Researcher: The target is a SnoaL-like domain-containing protein, with this sequence: MTALDPQTLVTAEVLGKLVDYFAADRHVTRVYAERAVEQFLVFLRAHVDTVTSEDFGMLLPDGSIGRVVPTLPVDAVWHSVLQHTVPYAAACEQIAGSFVHHIPILTEGMMDGTAVTFTLAALHATGYRVDMEFWHGEAEWCCPPGEPDFTGR

The starting design is an 82-residue minibinder: MSERERQKLIRKRRKAALEFLAALEELIEALRKGEVELTGPEIWNVWKTGNNIAAAYLEASGDPRPFKKFNALMMQVIGAVQ

Predicted starting complex, target first:
Amino acid sequence: MTALDPQTLVTAEVLGKLVDYFAADRHVTRVYAERAVEQFLVFLRAHVDTVTSEDFGMLLPDGSIGRVVPTLPVDAVWHSVLQHTVPYAAACEQIAGSFVHHIPILTEGMMDGTAVTFTLAALHATGYRVDMEFWHGEAEWCCPPGEPDFTGR
Amino acid sequence: MSERERQKLIRKRRKAALEFLAALEELIEALRKGEVELTGPEIWNVWKTGNNIAAAYLEASGDPRPFKKFNALMMQVIGAVQ
Repeated sequence: MTALDPQTLVTAEVLGKLVDYFAADRHVTRVYAERAVEQFLVFLRAHVDTVTSEDFGMLLPDGSIGRVVPTLPVDAVWHSVLQHTVPYAAACEQIAGSFVHHIPILTEGMMDGTAVTFTLAALHATGYRVDMEFWHGEAEWCCPPGEPDFTGR
Repeated sequence: MSERERQKLIRKRRKAALEFLAALEELIEALRKGEVELTGPEIWNVWKTGNNIAAAYLEASGDPRPFKKFNALMMQVIGAVQ
């Protein structure tokens, strides 16, 4: 029952930069920004876990490979931190070992609830604290992560 | 595969799907009463098992109703965990 603290996914320096940048970019309180960035980091970890695990990669009924999808609040963090490439790349390295690309085009077939249940299950599977305020209700997804880059970059 | 073999497969997969959905309903009740707890890996295993069973029935039968119910019940499992 004891969830891990998402802030341990990255160094305190990287976390502080992402939180400060997001708060400034979106004009939100630092308290809210910290919570939002934490959930984005858990999202990144869930993404990596789903694409690197031998137990993941199962096909969804539409024939696509399961991918976690962000809700609008989590995607807002992603759009913001992408503009701050040094700390974002550091977070990607610390969590995933490679840069995680953002795909800005909405893919068809992800609106039937399957992507939502896959995402929520994957988030919980990380063992990190899932703050359901960021994932509750009508989760709207935008942009699944791109394919992993395993060249070590 | 003969039509007889296909219908046997469909019935087998339907039975498995309906049994799993009933087990999810019991799990949800137990979670809400605090009688059981699930870890993150256990939540993932429940999702994976249910997805495989319900999707296999959908593939064989073309009937999406058990898969849609699986997704709805899985949302309730997730909502019932802390």

How does it sit on the target?

Modeller: It uses its second and third helices. From helix 2, Trp44 and Trp47 lie against the target helix carrying Thr117, Phe118 and Ala121, while Ile43 meets the target's His124. From helix 3, Phe67 rests on the target's Pro61 and Thr114, Asn71 hydrogen-bonds to its Thr114 and Thr117, and Met75 and Ile78 cover its Leu120. Every effect I describe rests on a model's assessment of the interface, so structures and outcomes alike are computed, not measured.

Researcher: What happens with N51G and N71E together?

Modeller: The pair is predicted to weaken binding, so the starting design stays. Binder Asn51 only grazes the target's Met58, Leu59 and Pro61, whereas Asn71 bonds to the two target threonines. The variant has no reliable placement, so its contacts are unknown. Glutamate cannot donate hydrogen bonds as asparagine does, and glycine may loosen helix 2; either could be responsible.

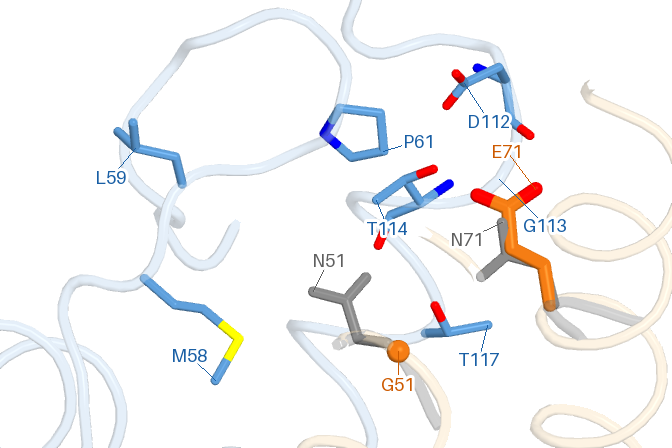
N71E and N51G laid onto the earlier design's pose, with old side chains gray, new ones orange and target residues, including Met58, Thr114 and Thr117, blue. Here and below, any dashes link polar atoms that lie close in one sampled model; the text counts only contacts that most of the models share.

Researcher: What about F67L, in helix 3?

Modeller: It is predicted to strengthen binding greatly, and becomes the best design so far. Leucine keeps the contact with the target's Pro61 and trades Thr114 for Asp112. Binder Ala55 now reaches Pro61 too, and binder Asn71 gains a hydrogen bond to the Asp112 backbone. Removing the rigid ring may let both helices settle more closely.

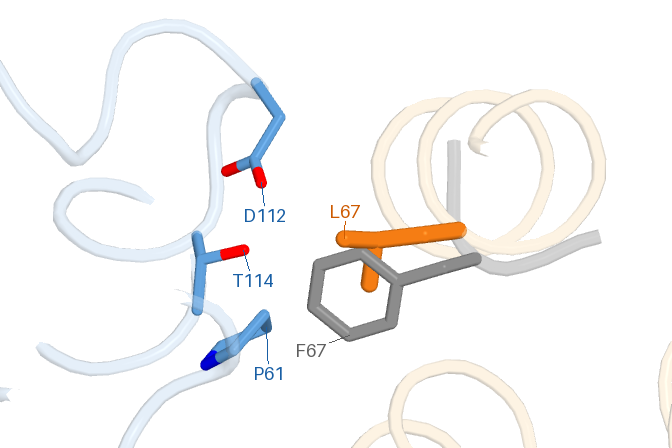
F67L beside target Pro61, Asp112 and Thr114.

Researcher: And G40A with N51M, both in helix 2?

Modeller: Together they are predicted to weaken binding sharply, and are dropped. Both positions go from glancing contact to real packing, Ala40 against the target's Ala125 and Met51 against its Pro61 and Thr114. Meanwhile binder Trp47 loses the target's Leu60. The added bulk might shift the helix, but the two substitutions cannot be judged separately.

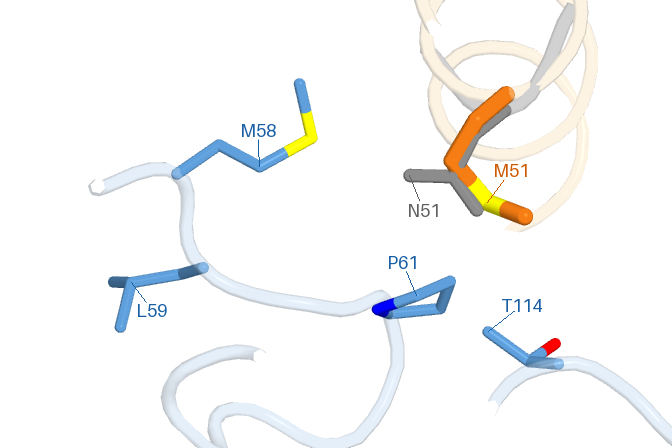
N51M with target Met58, Leu59, Pro61 and Thr114.

Researcher: How does I78F fare?

Modeller: This substitution is predicted to weaken binding greatly, so it is not kept. Near the end of helix 3, isoleucine touches the target's Leu120 and Met132. Phenylalanine keeps Leu120 but leaves Met132 for Ala121 and His124, the very target residues that binder Ile43 loses. Binder Trp47 also parts from the target's Leu60. In this design, the ring seems to displace a neighbour.

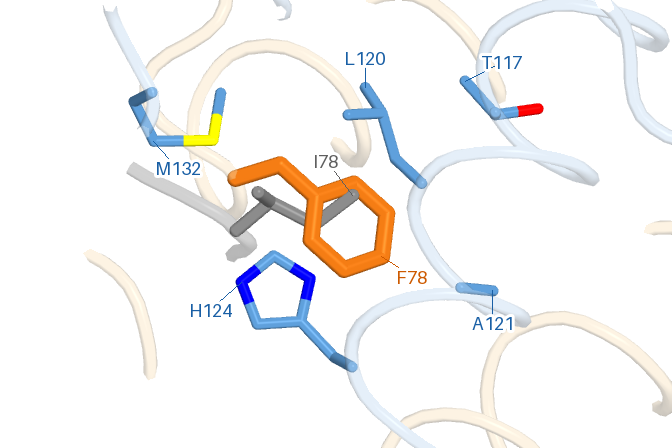
I78F among target Thr117, Leu120, Ala121, H124 and Met132.

Researcher: What does W44I do?

Modeller: It is predicted to weaken binding by a wide margin, and Trp44 stays. The tryptophan spans the target's Phe56, Phe118, Ala121, Ala122 and Ala125. With isoleucine, no dependable arrangement of the complex emerges. A short, branched side chain probably cannot cover this broad hydrophobic patch as a flat indole ring does.

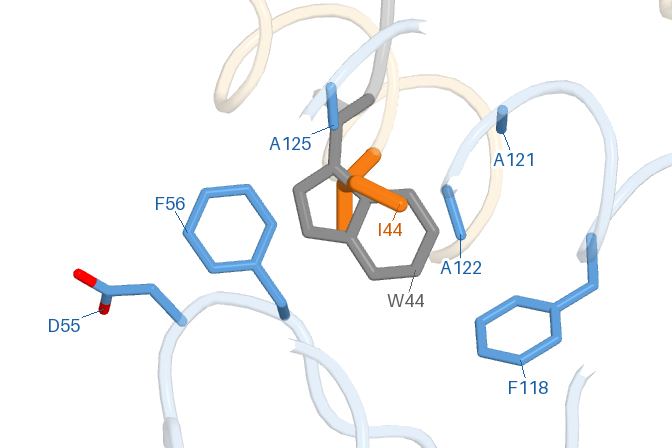
W44I with target residues including Phe56, Phe118, Ala121 and Ala125.

Researcher: And N52I, further along that helix?

Modeller: That is also predicted to weaken binding severely, and is set aside. Binder Asn52 only brushes the target's Met58, and the variant cannot be placed with confidence. The contacts do not explain so large an effect.

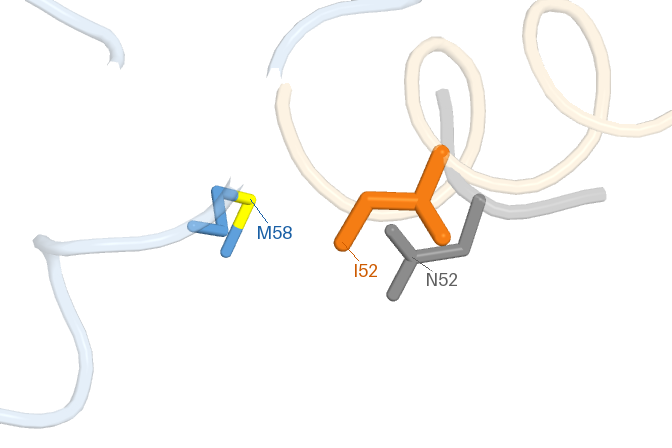
N52I laid onto the earlier design's pose, near target Met58.

Researcher: What about Q82W, at the binder's C-terminus?

Modeller: Tryptophan there is predicted to weaken binding greatly, so glutamine remains. Gln82 hydrogen-bonds to the target's His124 and lies against its Met132. Tryptophan touches both, plus the target's Val130, but makes no such bond. A bulky ring may be hard to accommodate at this edge, even though it reaches more of the surface.

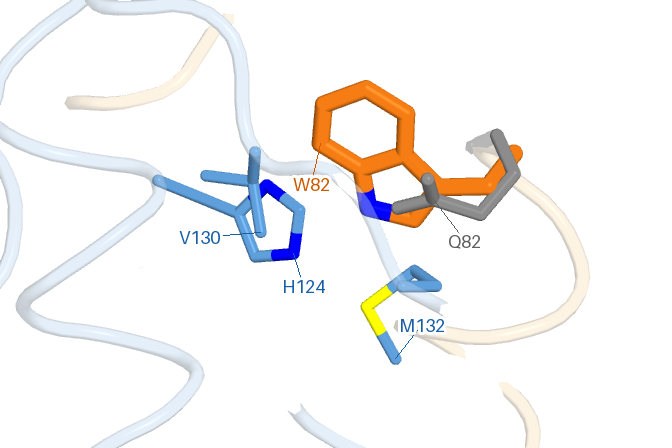
Q82W beside target His124, Val130 and Met132.

Researcher: How do L67R and G79E perform together?

Modeller: They are predicted to strengthen binding, and both enter the best design so far. Where Leu67 lies against the target's Pro61 and Asp112, arginine gives up Pro61, forms a salt bridge with Asp112 and hydrogen-bonds to the target's Thr114. Binder Trp47 loses the target's Leu60. Neither glycine nor glutamate at binder position 79 holds a steady contact. The charge pairing is a plausible cause, but replacing glycine could also stabilize helix 3.

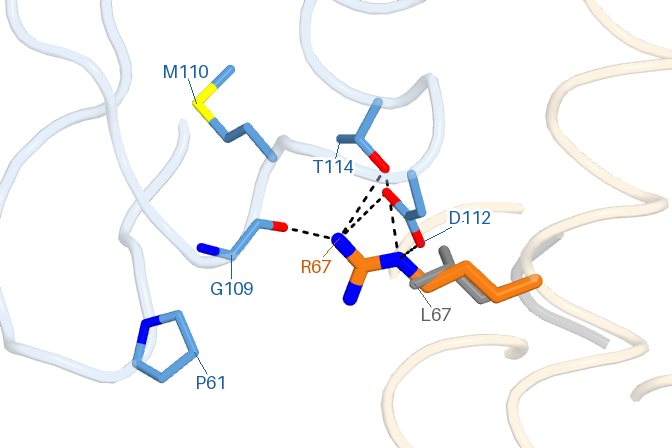
L67R with target residues including Pro61, Asp112 and Thr114.

Researcher: What is the effect of W47Y?

Modeller: It is predicted to weaken binding substantially, and is not adopted. Tyrosine touches the same target residues as tryptophan: Met58, Thr117, Phe118 and Ala121. However, the hydrogen bond to Thr117 disappears, and binder Arg67 no longer packs against the target's Asp112. The indole probably supplies a shape and a well-placed donor that tyrosine cannot reproduce.

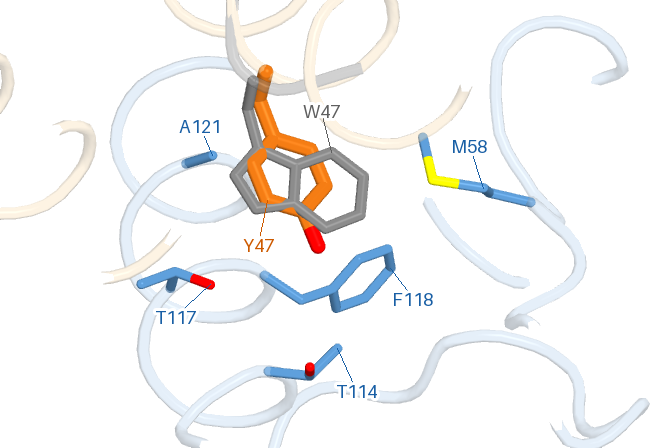
W47Y among target Met58, Thr114, Thr117, Phe118 and Ala121.

Researcher: And E79T?

Modeller: Predicted binding is essentially unchanged, and Glu79 stays. Neither side chain has a lasting contact with the target, which suggests that the glutamate's charge matters little here.

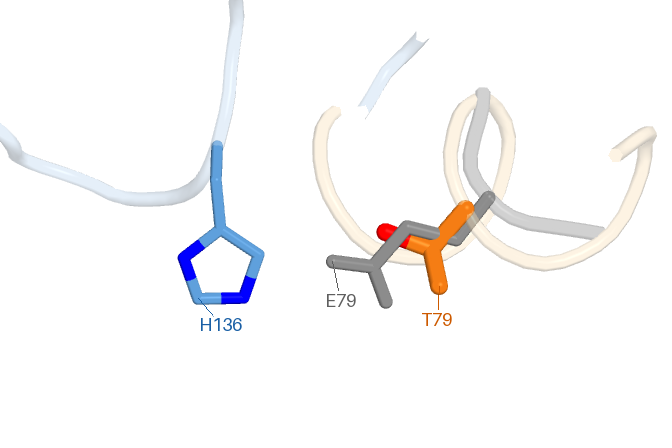
E79T with target His136.

Researcher: What if W47Y and E79T are combined?

Modeller: The combination is predicted to weaken binding greatly, and is discarded. Binder Tyr47 again lacks the bond to the target's Thr117, and now misses its Met58 too. Binder Arg67 loses its packing against target Asp112 and its bond to Thr114, while binder Met75 leaves Thr117. Thr79 still has no steady partner. Given the single substitutions, tyrosine is the likely cause.

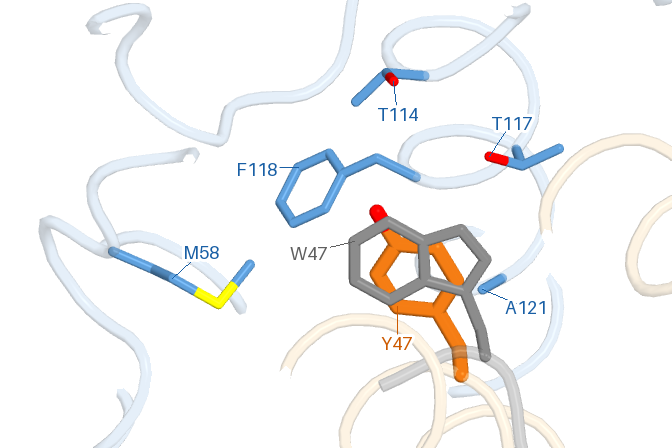
W47Y with target Met58, Thr114, Thr117, Phe118 and Ala121.

Researcher: What does I78F do in the design carrying Arg67 and Glu79?

Modeller: Here it is predicted to strengthen binding, giving a new best design so far. Phenylalanine retains isoleucine's contacts with the target's Leu120 and Met132, and adds Thr117, Ala121 and H124. Binder Glu79 now reaches Met132, although binder Gln82 loses its hydrogen bond to His124. This time binder Ile43 stays against His124. The ring seems to fit alongside its neighbour, so a substitution's value can depend on the rest of the sequence.

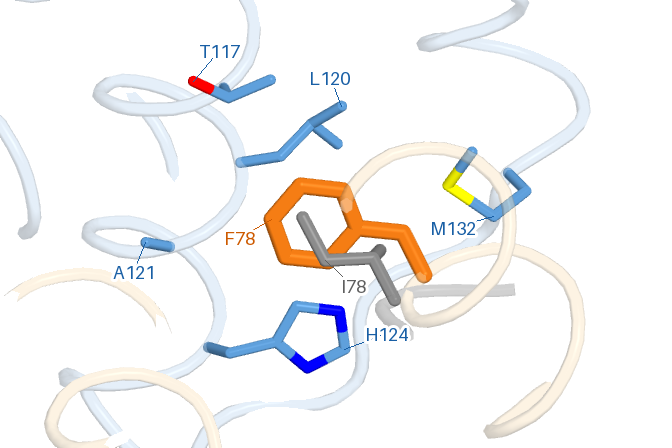
I78F with target Thr117, Leu120, Ala121, His124 and Met132.

Researcher: How about I43T with R67L?

Modeller: This variant is predicted to weaken binding, so neither substitution is kept. Binder Thr43 still touches the target's His124. Leu67 returns to the target's Pro61 and Asp112, without the salt bridge or the bond to Thr114. Binder Lys48 gains the target's Met58, but binder Trp44 loses a hydrogen bond to the target's Asp55 backbone. This fits a useful role for arginine, though the smaller, more polar threonine may contribute.

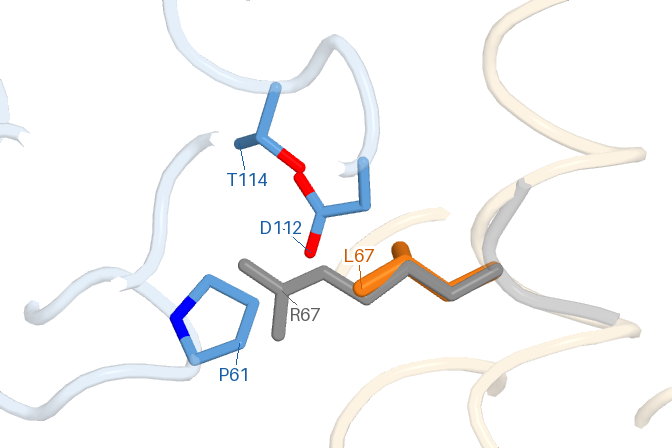
R67L beside target Pro61, Asp112 and Thr114.

Researcher: And E79L?

Modeller: It is predicted to leave binding about the same, so glutamate is retained. Leucine lies against the target's Met132 just as glutamate does. Binder Lys48 gains a hydrogen bond to the target's Gly57 backbone, with no evident benefit.

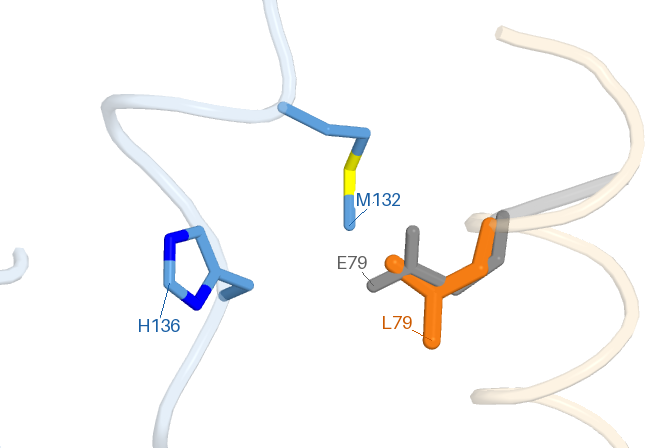
E79L near target Met132 and His136.

Researcher: What happens with W47M?

Modeller: Methionine is predicted to weaken binding, and Trp47 stays. The flexible chain reaches the same target residues but lacks the hydrogen bond to Thr117. Around it, binder Asn51 gains the target's Met58 and binder Phe70 gains Thr117. Binder Asn71 and Met75 stop packing against Thr117, and Met75 also leaves the target's Val116. Hydrophobic contact alone appears not to replace the indole.

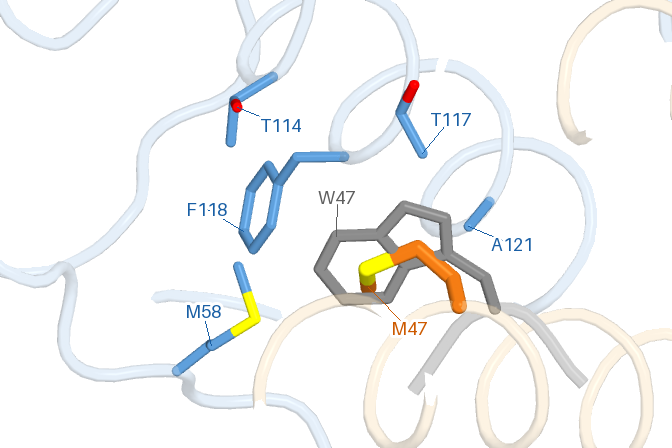
W47M among target Met58, Thr114, Thr117, Phe118 and Ala121.

Researcher: What about E37Y, in the loop before helix 2?

Modeller: No real change in binding is predicted, and it is not carried forward. Glutamate skims the target's Met1, while tyrosine rests against it and hydrogen-bonds to its backbone. Chain ends are often mobile, which may make such contacts worth little.

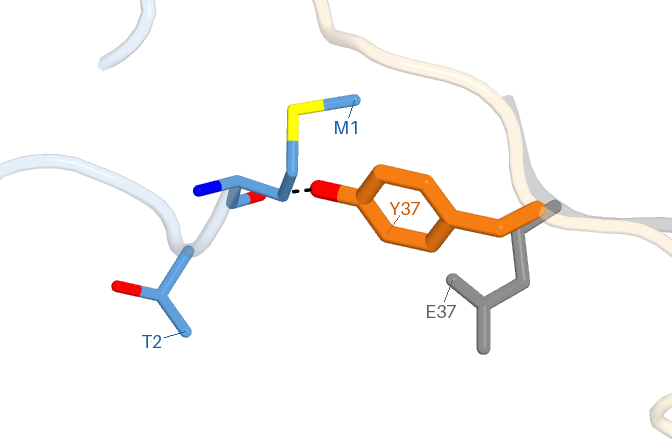
E37Y beside target Met1 and Thr2.

Researcher: And N71Y with F78Y?

Modeller: The two are predicted to weaken binding, and are left out. Binder Tyr71 keeps a hydrogen bond to the target's Thr114 but loses asparagine's bonds to Thr117 and the Asp112 backbone. Binder Tyr78 retains the phenylalanine's contacts and adds bonds to the backbone of target Thr117 and Ala121. Disrupting the compact asparagine network may outweigh those gains, though neither substitution is isolated.

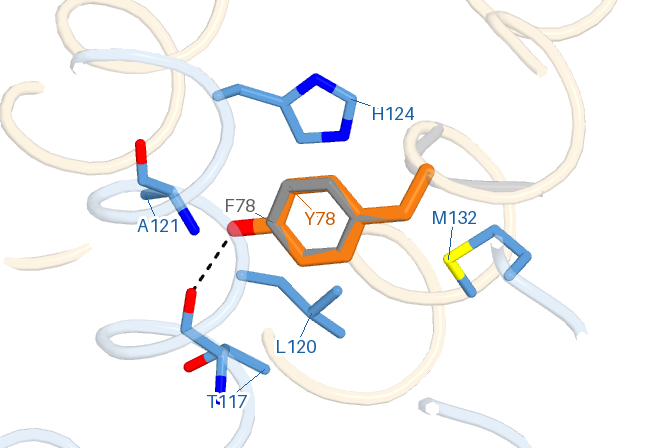
F78Y among target Thr117, Leu120, Ala121, His124 and Met132.

Researcher: How do W47V and Q82L fare?

Modeller: They are predicted to weaken binding greatly, and the best design so far stands. Binder Val47 touches the target's Thr117 and Ala121, but loses Met58, Phe118 and the hydrogen bond. Binder Leu82 keeps the target's Met132 and adds His124, and binder Asn51 picks up Met58. Binder Trp44, Asn71 and Met75 lose packing against target Ala125, Thr117 and Val116, respectively. Valine probably leaves the centre underfilled, although Leu82 may share the responsibility.

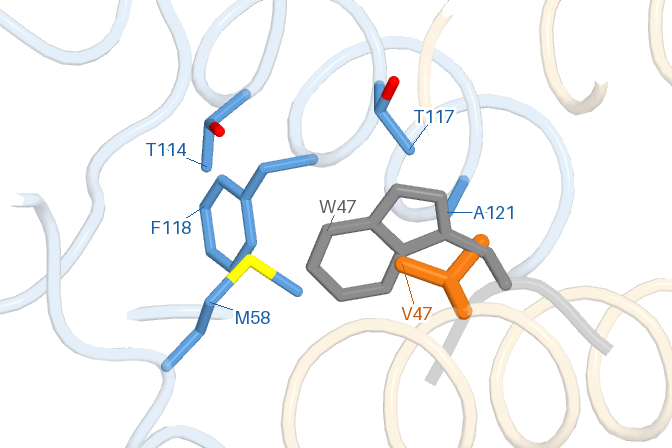
W47V with target Met58, Thr114, Thr117, Phe118 and Ala121.

Researcher: Which design comes out best overall?

Modeller: The one that differs from the start by F67R, I78F and G79E: MSERERQKLIRKRRKAALEFLAALEELIEALRKGEVELTGPEIWNVWKTGNNIAAAYLEASGDPRPRKKFNALMMQVFEAVQ

Together these substitutions are predicted to strengthen binding greatly over the starting design, and the interface is modelled with confidence.

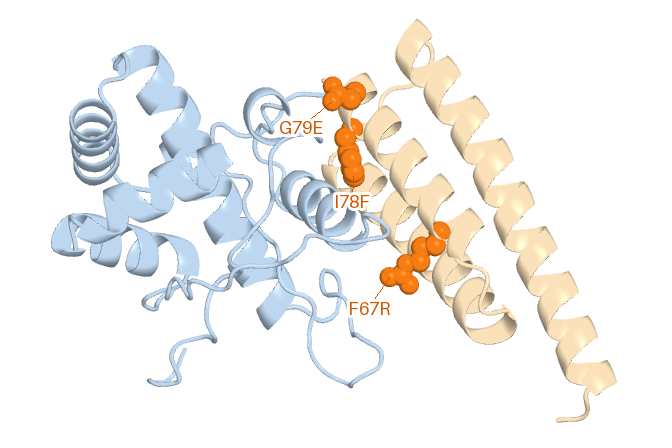
The whole final complex, with the target pale blue, the binder pale orange and the side chains that differ from the start as orange spheres.

Researcher: So what does this target want from a binder?

Modeller: On binder helix 2, the predictions favor two tryptophans: Trp44 over the target's hydrophobic patch around Phe56 and Phe118, and Trp47 packing beside it while hydrogen-bonding to the target's Thr117. On helix 3, they favor polar partners for the target's Asp112, Thr114 and Thr117, supplied by Arg67 and a compact Asn71. Leucine at 67 is also preferred to phenylalanine.

Further along, binder Met74, Met75 and Phe78 provide hydrophobic cover for the target's Val116, Thr117, Leu120 and Met132. Phe78 is favored only in the design with Arg67 and Glu79, where binder Ile43 keeps its contact with the target's His124. Binder positions 37 and 79 tolerate the alternatives to glutamate tried there.

The predictions argue against replacing either tryptophan, against isoleucine at binder position 52 or tryptophan at 82, and against the paired substitutions involving 51 or 71. They favor preserving the central packing and hydrogen bonds over simply adding contacts at the edges.